Designing a helical minibinder against CopC

The target was copper resistance protein CopC from Roseovarius: MKYLFLFMALALYPLAATAHSAIQETTPLDGAVLLEAPAEIGLNFTDKLRLTAVKARHSNGETQSINLGDYKGFEAEFVFPMQPMGAGSYEVEWRGLGMDGHAMQGTFTFEVE

The starting design was a 72-residue minibinder: SAYAEAQRAFERDLDALRARPEASDDEIRREFVRASDRYLKAVQGLLTDEEYQEQLEAVEDGLERFMRERNQ

Computed backbone of the complex, before any changes:
Amino acid sequence: MKYLFLFMALALYPLAATAHSAIQETTPLDGAVLLEAPAEIGLNFTDKLRLTAVKARHSNGETQSINLGDYKGFEAEFVFPMQPMGAGSYEVEWRGLGMDGHAMQGTFTFEVE
Amino acid sequence: SAYAEAQRAFERDLDALRARPEASDDEIRREFVRASDRYLKAVQGLLTDEEYQEQLEAVEDGLERFMRERNQ
């Protein structure tokens, strides 16, 4: 009886089924610690999407909207120039539309010492 | 203008989708994406980067509004 309820609880909260990972890999890697701010950021997605927005935020409060001008359709791999904002924490937020018509968004972070 | 023609073509595509109330939500979403892709490709050379960004965001917001209205 107790073990049956435990199985039902686990089945209702499958971590892998509720955690959508639209992104396969970022450059820098999520959670990376770097000595210098990168001149480029990379987004490598599991499936093609049309990016709508990419924004970088620095822990000092500065923000930077990334120009998407060269990517005007559905792609899986993106590389963008980024202006260095110095040492500190960086958060990159992205948003886009999948080919199935569902919106997707996410973030990754890295630190520069 | 070529821009106005692209807008009218996109509107015709959306009207065609509105005429399909029995199509699944998934099919309508896919077809909206295809229509919006044709539209954005048609206007990309006619707009500044800022204007294009505004259209890109308007299309994304427009999809959710379209689906809400369809499902009312």

The site combined a strand surface, carrying target R50, T52, R95 and L97, with loops around target K72, F74 and M99. From the binder's second helix, R29 hydrogen-bonded to the backbone of target G101, V33 lay against target F74, L97 and M99, and S36 and L40 met target R50. From the third helix, L56, E57 and E60 gathered around target T52, with E60 also forming a salt bridge to target R95. All structures and binding effects described here were computed, and none was measured.

Round 1. D49→N + Q55→V left predicted binding about unchanged. Binder D49 had only grazed target N67 and K72, whereas the asparagine hydrogen-bonded to K72. Position 55, also in the third helix, had no steady contact with either side chain. The starting design was retained.

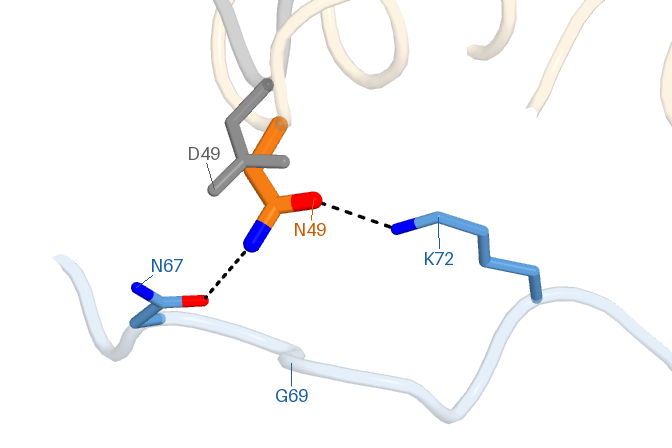
D49→N beside target N67, G69 and K72, with the old side chain gray, the new one orange and target residues blue. Here and below, any dashes link polar atoms that lie close in one sampled model; the discussion ignores those that don't recur across predictions.

Round 2. Q53→N + E60→P was strongly disfavored by the calculation. Binder Q53 had hydrogen-bonded to the backbone of target T52, and E60 had engaged both T52 and R95, but the variant could not be placed reliably. Proline lacks the amide hydrogen that a helix needs, making it the likelier culprit, although the replacements were not separated.

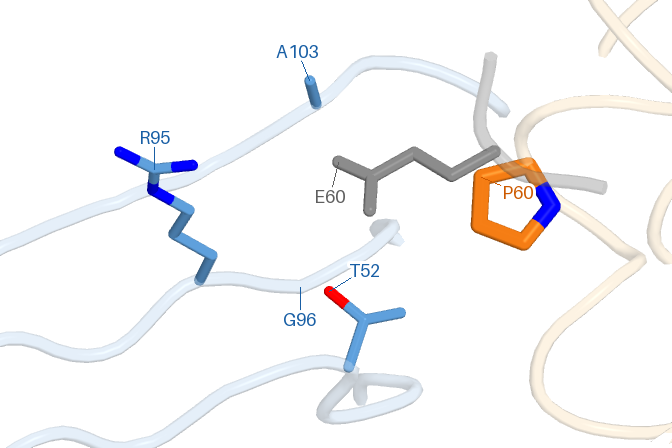
E60→P with target T52, R95, G96 and A103.

Round 3. L40→E + E57→R was predicted to weaken binding greatly. Binder L40 had rested against target R50 and E57 against target T52; afterwards no dependable binding arrangement emerged. A glutamate near an arginine might look attractive, but the leucine may have been providing nonpolar cover for the arginine's long side chain.

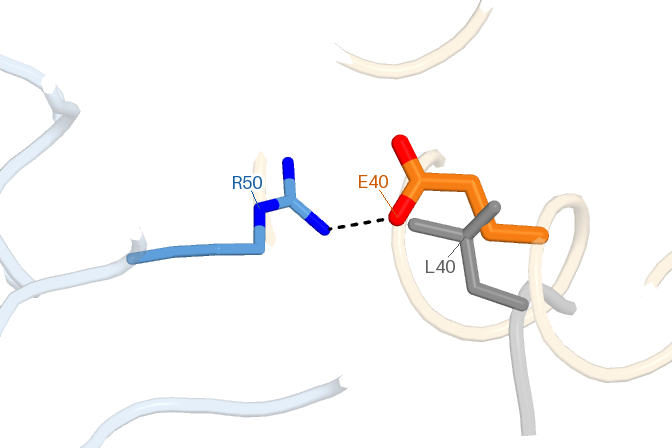
L40→E next to target R50.

Round 4. R30→K made essentially no difference to the score. Both side chains reached from the second helix to lie against target D100, so the replacement preserved the charge and the contact. It was not adopted.

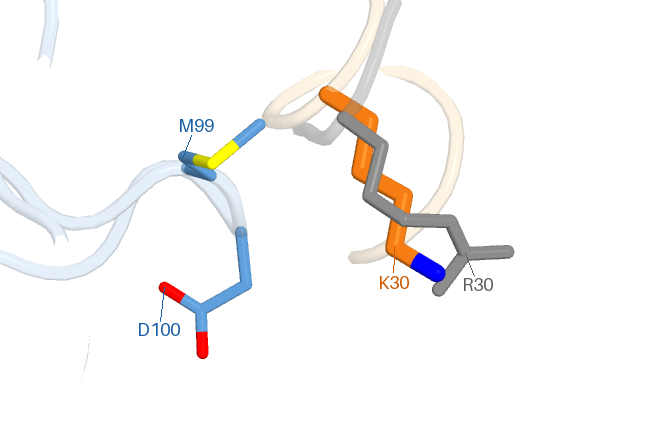
R30→K near target M99 and D100.

Round 5. L40→D alone was far inferior by the score. With the leucine that had leaned on target R50 gone, the binder had no convincing placement. This isolated position 40 as sensitive, and suggested that a short, charged side chain with poor helix propensity could not stand in for nonpolar bulk, even beside an opposite charge.

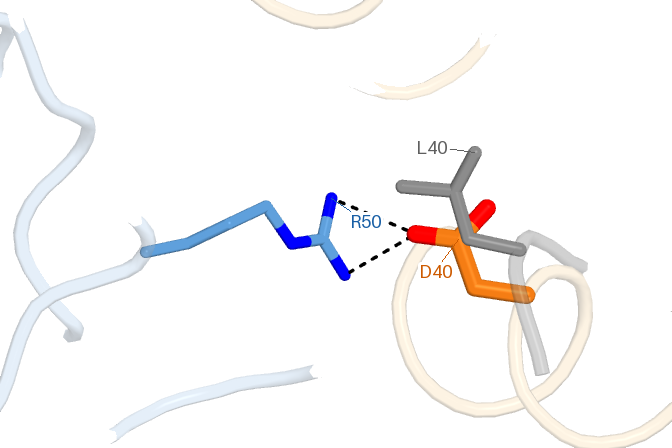
L40→D next to target R50.

Round 6. The calculation heavily disfavored V33→E + L40→T. Binder V33 had occupied the hydrophobic patch of target F74, L97 and M99, and L40 had covered target R50; the variant's position was too uncertain to assign new contacts. Burying a carboxylate in that patch would probably be costly, but losing the leucine could also have accounted for the result.

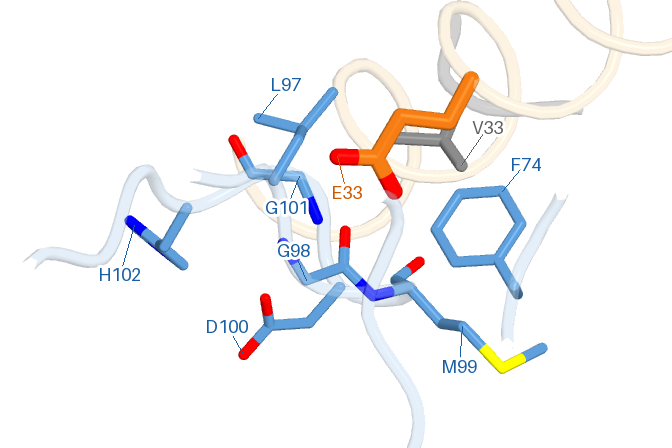
V33→E laid onto the earlier design's pose, near target F74, L97 and M99.

Round 7. E31→M + D49→N was predicted to strengthen binding, and the pair became part of the best design so far. Position 31, in the second helix, made no steady contact before or after, and N49 only brushed target N67 and G69. Elsewhere, binder Q53 moved its hydrogen bond from the backbone of target T52 to that of L68, Q44 gained one to the backbone of target Y71, and binder Y52 lost its packing against target K72. Since D49→N had brought no gain in round 1, the methionine may have contributed indirectly, but the contacts did not show how.

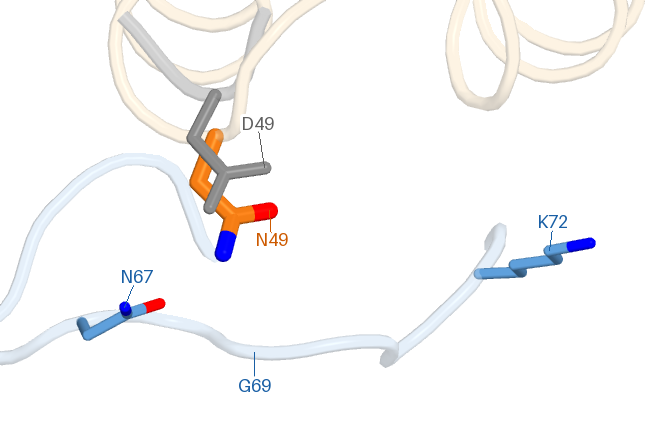
D49→N with target N67, G69 and K72.

Round 8. R29→P + L56→I proved far inferior by the score to the best design so far. Binder R29 had held the backbone of target G101 and lain against H102, while L56 had touched target R50 and T52. No trustworthy complex was obtained. Proline would remove the arginine's hydrogen bond and might distort the second helix, though the β-branched isoleucine could have added to the cost.

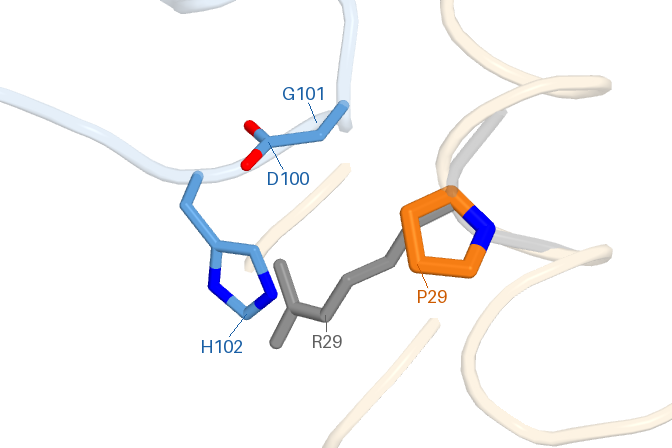
R29→P laid onto the earlier design's pose, beside target D100, G101 and H102.

Round 9. K41→Y + Q44→W brought a large predicted weakening of binding. In the second helix, K41 had scarcely reached target G73, whereas Q44 had hydrogen-bonded to the backbone of target Y71 and rested on K72. The variant could not be positioned with confidence; perhaps two aromatic rings were too bulky against this loop.

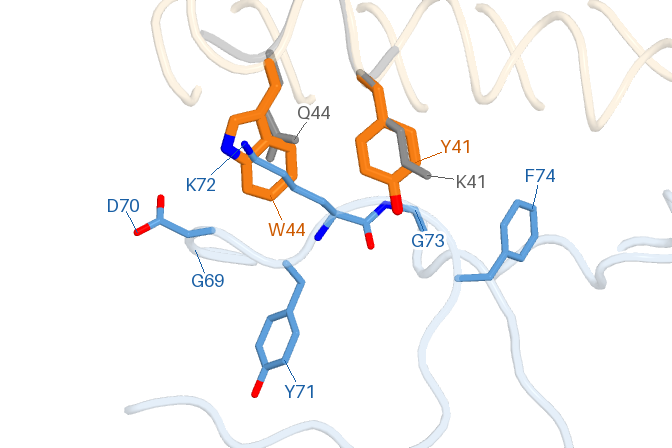
K41→Y + Q44→W laid onto the earlier design's pose, along the target loop from G69 to F74.

Round 10. E60→L was favored by the calculation and carried forward. The glutamate's hydrogen bond to target T52 and salt bridge to R95 disappeared, but leucine still lay against both residues and also reached target G96, L97 and A103. Broader nonpolar contact with the strands apparently outweighed the polar interactions, perhaps also avoiding the cost of stripping water from a carboxylate. Among other shifts, binder D37 gained a salt bridge to target R50 as S36 lost its hydrogen bond there.

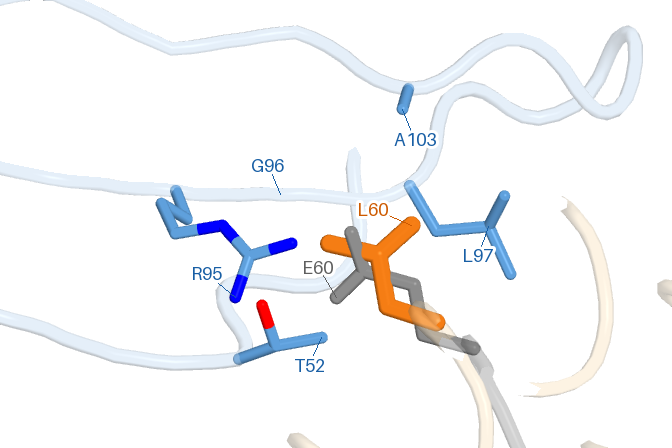
E60→L among target T52, R95, G96, L97 and A103.

Round 11. Y52→N was predicted to weaken binding sharply. This third-helix tyrosine had only skimmed target R50, and asparagine made no lasting contact, while binder E57 lost a salt bridge to target K55. Those changes hardly explained so large an effect. The ring may have supported the binder's own helix packing.

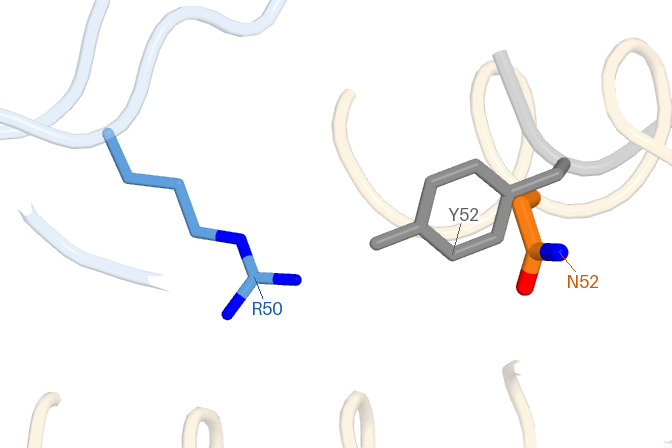
Binder Y52→N near target R50.

Round 12. Q7→M + Q53→H came out far inferior by the score. Position 7, in the first helix, had no steady target contact either way. Binder Q53 had hydrogen-bonded to the backbones of target I66 and L68; histidine stayed against L68 but bonded to the backbone of Y71. Binder N49 gained hydrogen bonds to target G69 and D70, whereas L40 came off target R50 and E57 left target A53 and K55. Loop contacts may have been gained at the expense of the strands.

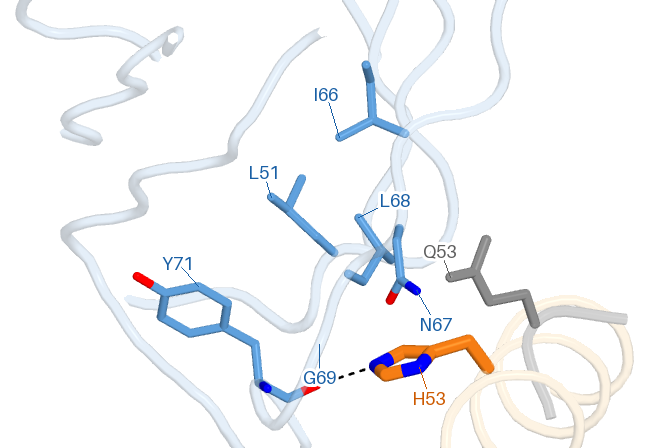
Q53→H with target I66, N67, L68 and Y71.

Round 13. D37→M + L60→H was strongly disfavored by the calculation. Methionine exchanged the salt bridge with target R50 for packing against R50 and F74. Histidine kept the leucine's neighbors and added a hydrogen bond to target T52, yet binder L40 and L56 both lost their packing against R50. Either the disturbance around that arginine or the partial burial of a polar ring could have been responsible.

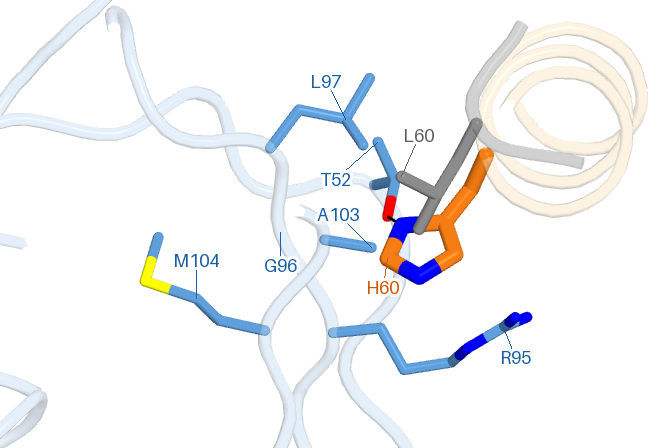
L60→H among target T52, R95, L97 and A103.

Round 14. Q53→H + L56→A was superior by the score, and both replacements were kept. Histidine again lay against target L68 and bonded to the backbone of Y71, while alanine gave up most of the leucine's contact with target R50 and T52. Binder S36 regained its hydrogen bond to target R50, and N49 engaged target G69. Binder E57 lost the same contacts as in round 12, but this time L40 stayed on R50. The smaller residue at 56 may have let the histidine settle without disturbing that packing, although alanine was never tested alone.

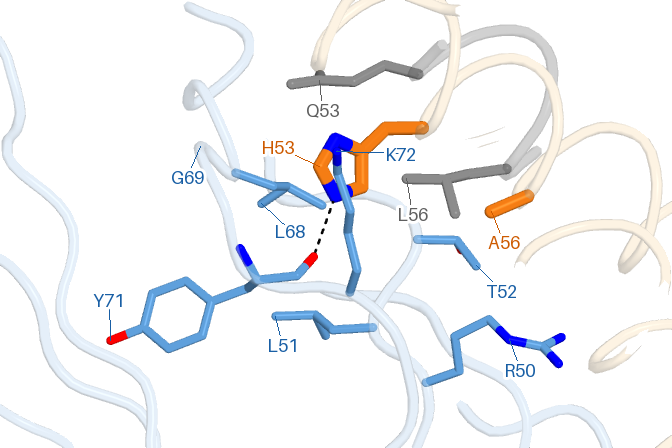
Q53→H + L56→A with target R50, T52, L68 and Y71.

Round 15. The calculation was largely indifferent to R30→L, which was not kept. The arginine by now only grazed target D100; leucine made fuller contact, while binder D37 lost its salt bridge to target R50. Together with round 4, this suggested a tolerant position that did not require positive charge.

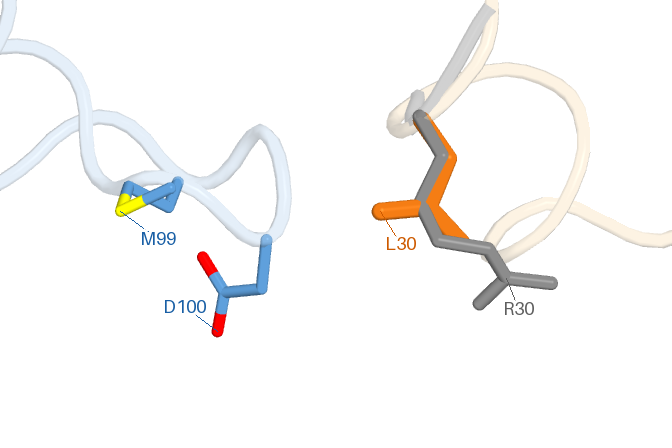
R30→L near target M99 and D100.

Round 16. R29→Y + L63→Y was predicted to weaken binding severely. Binder R29 had hydrogen-bonded to the backbone of target G101, and L63, in the third helix, had lightly touched target L97 and G101. No reliable bound arrangement remained. Loss of the arginine, as in round 8, or crowding by the rings was a plausible cause.

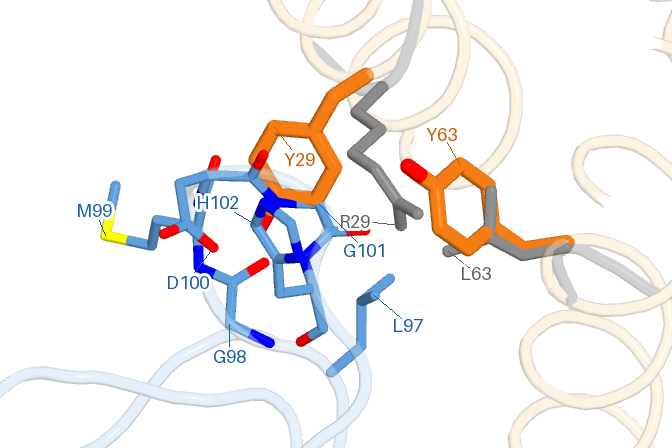
R29→Y + L63→Y laid onto the earlier design's pose, beside target L97 through H102.

The best design overall came from round 14. It carried E31→M + D49→N + Q53→H + L56→A + E60→L and was far superior to the start by the score, with a confidently predicted interface.

Its sequence was: SAYAEAQRAFERDLDALRARPEASDDEIRRMFVRASDRYLKAVQGLLTNEEYHEQAEAVLDGLERFMRERNQ

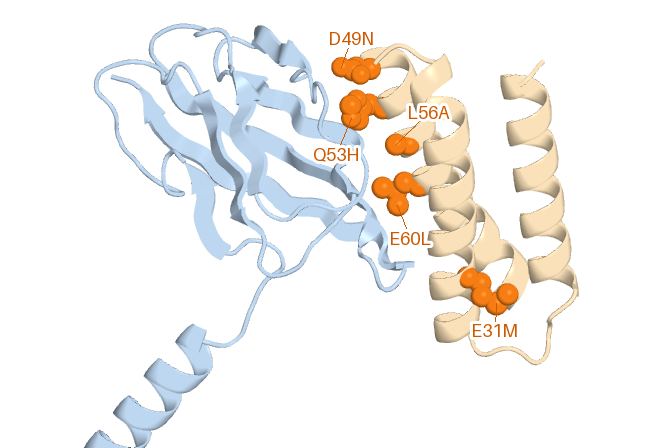
The whole final complex, with the target pale blue, the binder pale orange and the side chains that differ from the start as orange spheres.

Against this target, the predictions favored nonpolar side chains over the strands, surrounded by polar partners. The clearest single gain was leucine at binder position 60, spanning target T52, R95, G96, L97 and A103. Valine at 33 covered target F74 and L97, and leucine at 40 lay against target R50. The two target arginines still received polar contacts, R50 from binder S36 and D37, and R95 from binder E57, D61 and E64.

At the edges, the favored design hydrogen-bonded to the target backbone, with binder R29 reaching G101, N49 reaching G69 and H53 reaching Y71. That histidine was favored only alongside alanine at 56. Binder Y52 was worth retaining despite its modest contacts, whereas position 30 tolerated change. The predictions argued against acidic or small polar residues at 40 and asparagine at 52. Less certainly, because they were tested only in pairs, the things to avoid also included proline in the contacting helices, charge at 33, loss of R29, and bulky aromatics at 41 and 44 facing the loop around target K72.